# Interface edits in a nanobody designed against a COQ10 START domain protein

The target was the coenzyme Q-binding protein COQ10 START domain-containing protein from Pseudomonadota.

Target sequence: MEFEKEVLFPYPAQPIYELVLDIERYPEFLPWVAGATVLERFDDHLTAELVADLKGFRQAFQTVDRFAPHQIIEIRLLNGPFKFLEAVWTFTPKGEGTMVHFSIAFEFSSRLLSMTAGPLFLKAAQMMVDEFLQRARLTLGPVSHPPS

Starting nanobody, numbered sequentially along the chain: QVQLVESGGGSVQAGGSLRLSCAASGRTGRLKAMAWFRQAPGKERENVAVIRWKSGSTYYAESVKGRFTISRDNAKNTVYLQMNSLKPEDTAVYYCAAALAITVNYGNEIFYFYWGQGTQVTVSS

This is the structural model for those sequences.
Amino acid sequence: MEFEKEVLFPYPAQPIYELVLDIERYPEFLPWVAGATVLERFDDHLTAELVADLKGFRQAFQTVDRFAPHQIIEIRLLNGPFKFLEAVWTFTPKGEGTMVHFSIAFEFSSRLLSMTAGPLFLKAAQMMVDEFLQRARLTLGPVSHPPS
Amino acid sequence: QVQLVESGGGSVQAGGSLRLSCAASGRTGRLKAMAWFRQAPGKERENVAVIRWKSGSTYYAESVKGRFTISRDNAKNTVYLQMNSLKPEDTAVYYCAAALAITVNYGNEIFYFYWGQGTQVTVSS
Repeated sequence: MEFEKEVLFPYPAQPIYELVLDIERYPEFLPWVAGATVLERFDDHLTAELVADLKGFRQAFQTVDRFAPHQIIEIRLLNGPFKFLEAVWTFTPKGEGTMVHFSIAFEFSSRLLSMTAGPLFLKAAQMMVDEFLQRARLTLGPVSHPPS
Repeated sequence: QVQLVESGGGSVQAGGSLRLSCAASGRTGRLKAMAWFRQAPGKERENVAVIRWKSGSTYYAESVKGRFTISRDNAKNTVYLQMNSLKPEDTAVYYCAAALAITVNYGNEIFYFYWGQGTQVTVSS
């Protein structure tokens, strides 16, 4: 399963990048995230555990996230019920705002999970960028055009 | 999942030519760019050439400009590196890499999600 979306955010790249990388706050505003913990943090990468709540079914998985400040976050599976999980966020200045691109591909390791949790996880992924846009509006304030 | 397989490496005399190929297979529909990197012994891996998938625009490191040409065959999901006028300084392991996102900084390896295993190029004096 795969999905990608590109949305113009009316904010500079840095605060948007920081919202996306602030993984431990995901349960505050992503309804499908029941838990999020940074396990280890380094200068250019971190490892995390996320607990997805897919209509009452909880799926824990671990990722390694590699990043370059204000530009990119690459997400790979370390451990979990997936054959693979691959995602990338990029943040590209565009005018006074930022073009945010999100791309994800995944497959659950069992056929049963693929048939049940797969469509729910895909729906969660499809809402991801819009949820972050809403969070940005709430936390970065009333500015409709970010300062340059 | 994308798999990248390089081929075409080998040994040549200075002034010779080689053509490297990189075949991409699997879920290639999200690829935005492909590139060649190289790593000489004792050195950091460096960008050699980039080709953007949609526009076809290219970028070259100064050290290879005018000697190397990156090209693509979209029907085969394959990228080539034509290396002419080879020098001993071009001796390295050459890696194919692929990006899932557009960026202005294609020279930085962090922007490449997938990597091949590499192919050795050796240029003798």

All structures and outcomes were computed, by modelling each complex and scoring its interface, and none was measured.

## 1. F113->Q

The CDR3 edit F113->Q scored above the starting nanobody and became the working design. Glutamine kept the contact with target E74 and the backbone hydrogen bond to target R76, but exchanged packing against target R76 and E86 for V88. A smaller, polar side chain may suit this charged patch better than an aromatic ring. Shifts elsewhere may also have contributed: binder V104 gained contact with target T92, and binder I110 with target Q71, although binder Y114 lost its packing against target E86.

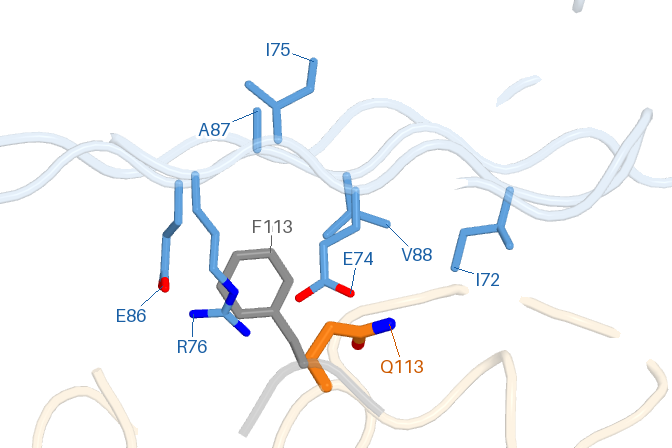
F113->Q, with the old side chain gray, the new one orange, and target residues including E74, R76, E86 and V88 blue. Each close-up shows one of several predicted models, with close polar atoms joined by dashes; only those that persist from model to model count as bonds in the text.

## 2. R30->T

With R30->T in CDR1, the candidate scored far below the working design. Arginine had formed a salt bridge with target E86, hydrogen-bonded to target S103 and rested against target E2 and A105. Threonine retained only the E2 contact, probably because it lacked both reach and positive charge. Binder F111 also lost contact with target Q71.

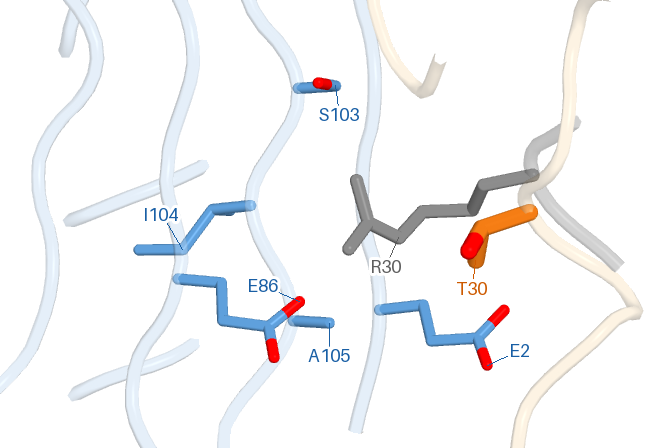
R30->T beside target E2, E86, S103 and A105.

## 3. I110->L

The CDR3 edit I110->L underperformed the working design in silico. Isoleucine had sat against target Q71 and I72, whereas leucine only grazed target A68 and I72. Because the two side chains are alike in size and hydrophobicity, the loss probably reflected where they branch.

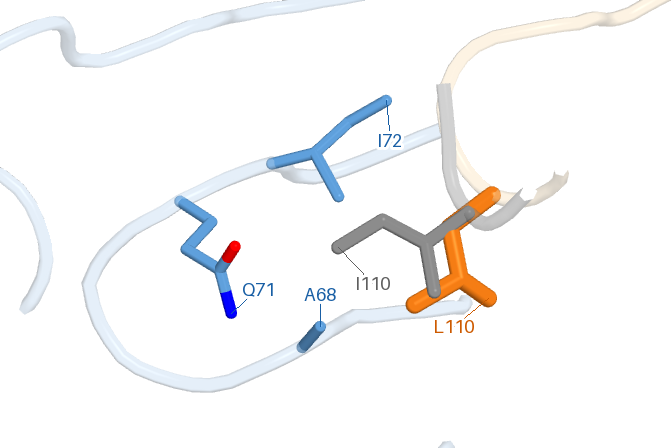
I110->L with target A68, Q71 and I72.

## 4. L100->R/A101->E/I102->V/Y114->N

The CDR3 combination L100->R/A101->E/I102->V/Y114->N scored far below the working design. Binder L100 had contacted target V88, with binder A101 lying close by. Binder I102 had made a backbone hydrogen bond to target T90, and binder Y114 a hydrogen bond to target E86. The candidate could not be placed reliably on the target, so its contacts were unknown. New charges near hydrophobic target V88 may have been costly, but no single edit could be blamed.

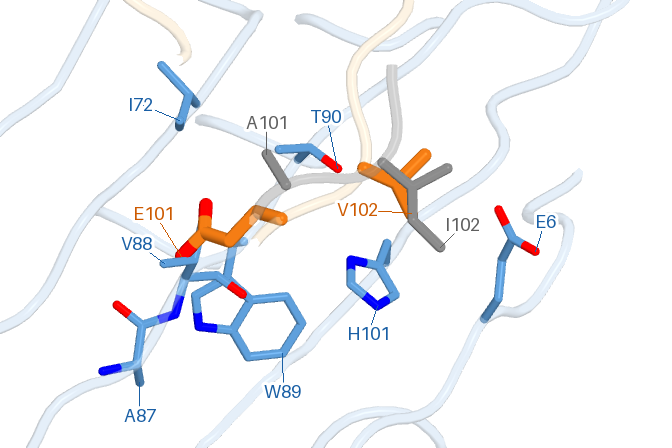
I102->V and A101->E, laid onto the earlier design's pose, near target I72, V88, T90 and H101.

## 5. I102->H

I102->H in CDR3 scored about level with the working design and was not kept. Like isoleucine, histidine lay against target H101 and made the backbone hydrogen bond to target T90. A main-chain bond needs no particular side chain, which may explain the tolerance.

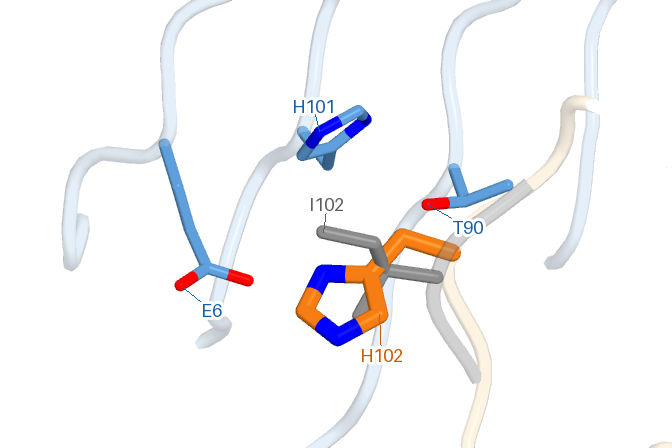
I102->H alongside target E6, T90 and H101.

## 6. A101->L

The candidate carrying A101->L in CDR3 underperformed the working design in silico by a wide margin. Alanine had lightly touched target I72, V88, T90 and H101, and with leucine the model gave no dependable arrangement of the complex. Those light contacts probably marked a confined space with room for little more than a methyl group. Crowding would also fit candidate 4, which had glutamate here.

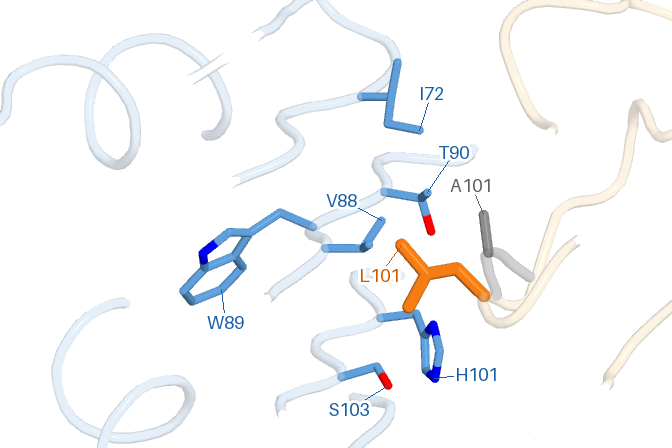
A101->L, superimposed on the earlier design's pose, among target I72, V88, T90 and H101.

## 7. V104->N

V104->N in CDR3 outperformed the working design in silico and was carried forward with F113->Q. Valine had rested against target T92, while asparagine only brushed it. The contacts did not explain the gain, though an amide may be better suited to a position partly exposed to water.

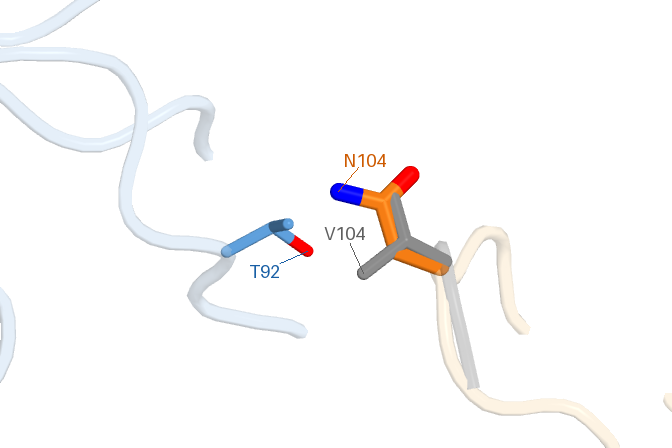
V104->N next to target T92.

## 8. G29->S

The CDR1 edit G29->S left the score essentially unchanged and was not adopted. Glycine had made no consistent contact, and serine added a hydrogen bond to target E2. That bond may have done little more than replace bonds to water.

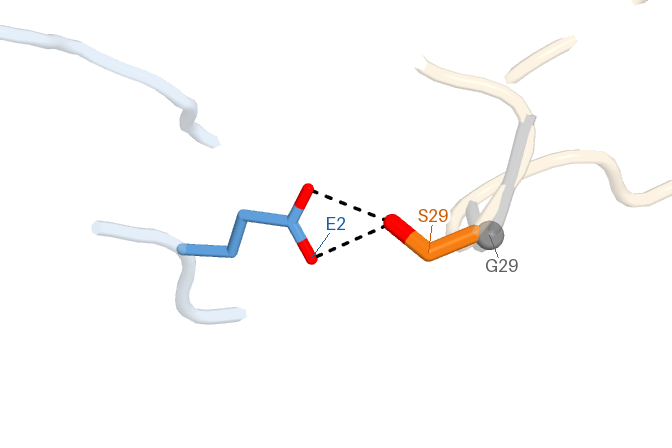
G29->S with target E2.

## 9. R27->E/K32->L/L100->I/I110->V

Together, R27->E/K32->L/L100->I/I110->V scored far below the working design. In CDR1, R27 and K32 had formed salt bridges with target E2 and E4, respectively. In CDR3, L100 had skimmed target E86, V88 and H101, and I110 had met target Q71 and I72. No trustworthy placement emerged for the candidate. Removing positive charges and adding a negative one beside the target's glutamates was a plausible cause, although the edits were not tested separately.

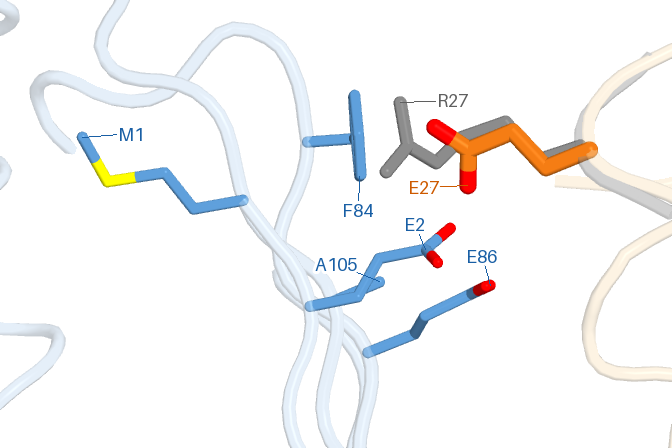
R27->E, laid onto the earlier design's pose, near target E2, F84 and E86.

## 10. R30->Q

R30->Q scored below the working design. Glutamine stayed against target E2 and hydrogen-bonded to the backbone of target F3, while binder Q113 gained contact with target V88. These additions apparently did not make up for losing arginine's salt bridge to target E86 and its contacts with target S103 and A105.

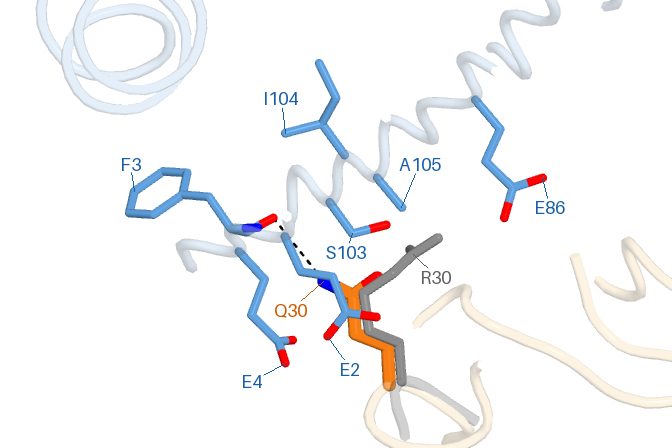
R30->Q among target E2, F3, E86, S103 and A105.

## 11. W53->L/L100->I/N108->D/I110->V

The candidate with W53->L/L100->I/N108->D/I110->V scored above the working design and replaced it. Binder I100 settled against target V88, which leucine had only grazed. Binder V110 kept the contact with target I72 and exchanged target Q71 for A68. Binder position 53, in CDR2, had no steady contact before or after, and position 108 remained only marginally in touch with target Q71.

A closer fit of the beta-branched side chains may have helped, but the gain belonged to the set as a whole. Because L100->I and I110->V were tolerated here, the CDR1 edits became the likelier cause of the drop in candidate 9.

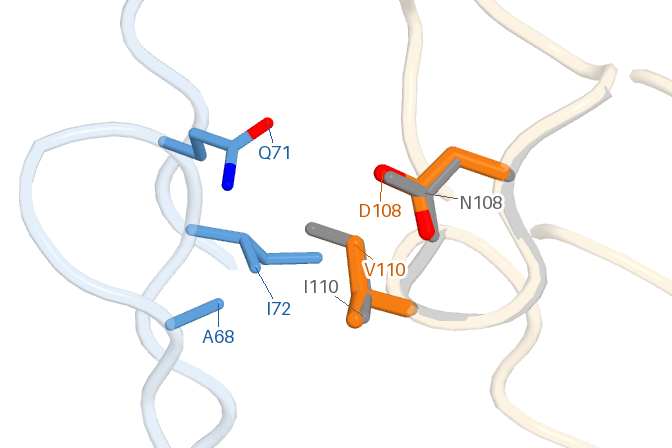
I110->V and N108->D with target A68, Q71 and I72.

## 12. F111->M

F111->M in CDR3 performed on a par with the working design in silico, and phenylalanine was retained. Methionine preserved the contacts with target Q71 and I72 but lost the one with target T90. A flexible hydrophobic side chain thus seemed able to stand in for the ring.

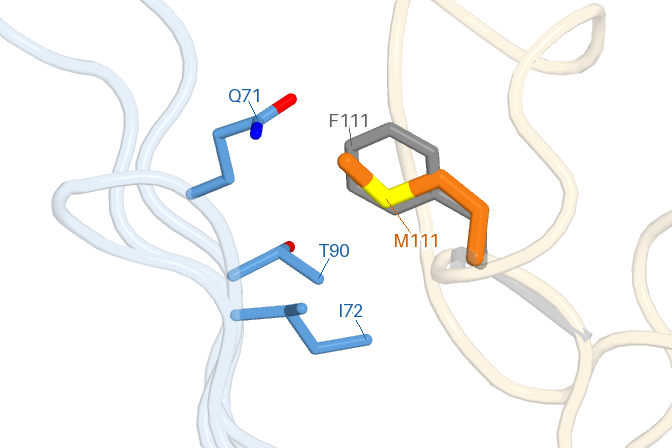
F111->M beside target Q71, I72 and T90.

## 13. R30->K

With R30->K, the candidate underperformed the working design in silico. Lysine preserved the salt bridge to target E86 but lost the hydrogen bond to target S103 and the packing against target E2 and A105. Charge alone appeared insufficient, probably because arginine's broad guanidinium group can engage several neighbours at once.

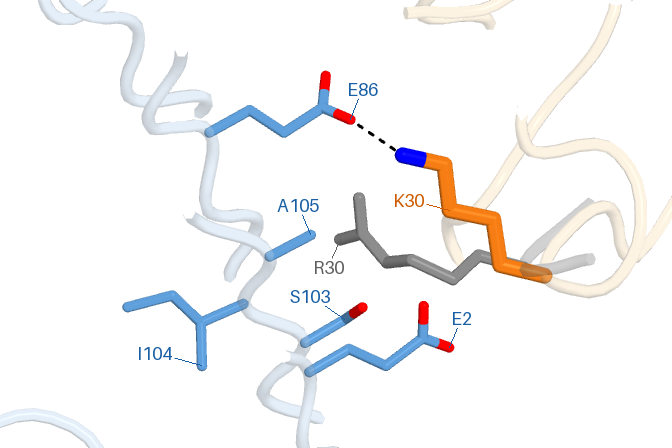
R30->K near target E2, E86, S103 and A105.

## 14. I102->F

I102->F scored much the same as the working design and was not carried forward. Phenylalanine kept the backbone hydrogen bond to target T90 and the contact with target H101, and also reached target E6. Binder I100 gained contact with target E86. As with histidine, the preserved interactions seemed to matter more than the identity of the side chain.

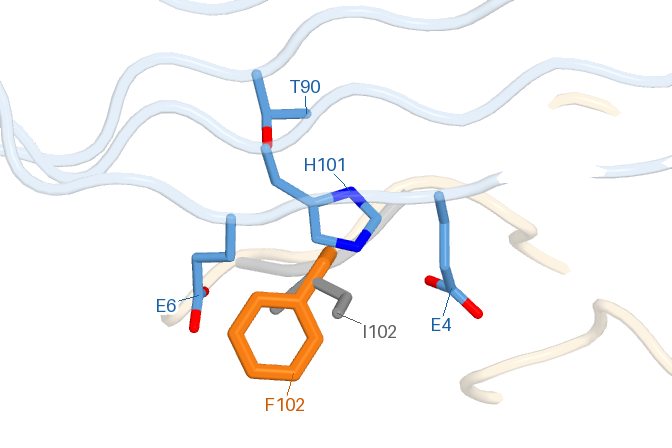
I102->F with target E4, E6, T90 and H101.

## 15. R30->P

The edit R30->P scored below the working design. Proline made only glancing contact with target E2, and arginine's interactions with target E86, S103 and A105 disappeared. Proline may also have constrained the loop, but lost contacts offered an explanation common to every replacement at this position.

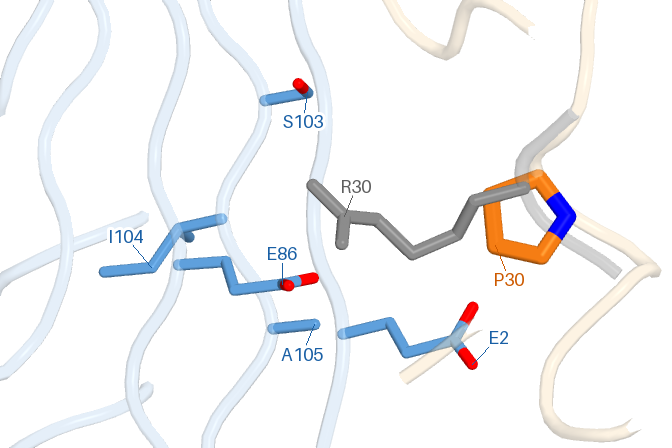
R30->P alongside target E2, E86, S103 and A105.

## Final design

Candidate 11 was the best overall. It carried W53->L/L100->I/V104->N/N108->D/I110->V/F113->Q, scored far above the starting nanobody and had a confidently predicted interface on the target's strands.

Final sequence: QVQLVESGGGSVQAGGSLRLSCAASGRTGRLKAMAWFRQAPGKERENVAVIRLKSGSTYYAESVKGRFTISRDNAKNTVYLQMNSLKPEDTAVYYCAAAIAITNNYGDEVFYQYWGQGTQVTVSS

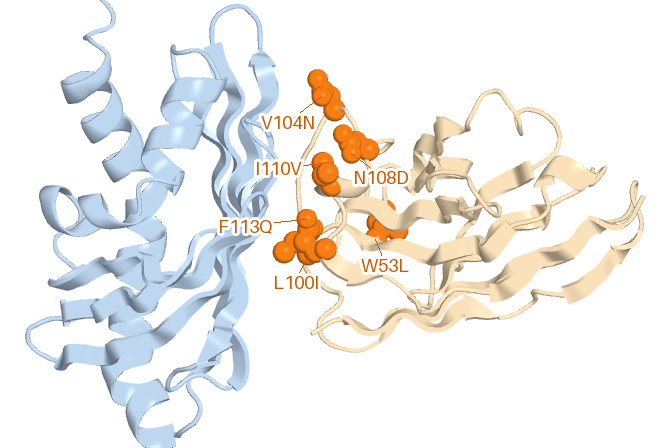
The whole final complex, with the target pale blue, the binder pale orange and side chains that differ from the start as orange spheres.

## What the predictions favored

In CDR1, the predictions favored positive side chains facing the target's glutamates. In the final model, binder R27 paired with target E107, binder R30 with target E86, and binder K32 with target E4. The evidence was strongest for R30, which outscored threonine, glutamine, lysine and proline. Binder Q1 and R27 also lay against target F84.

In CDR3, they favored a small residue at 101 and hydrophobic residues at 100, 110 and 111, covering target V88, A68 and I72. Polar N104 and Q113 each scored above a hydrophobic predecessor, and Y114 supplied a hydrogen bond to target E86. Binder position 102 accepted isoleucine, histidine or phenylalanine with its backbone bond to target T90 intact, and position 111 accepted methionine.

The predictions argued against replacing binder R30, enlarging A101 or placing leucine at 110. Less certainly, because the edits came in groups, they also disfavored removing the positive charges at binder positions 27 and 32 or introducing charges at 100 and 101.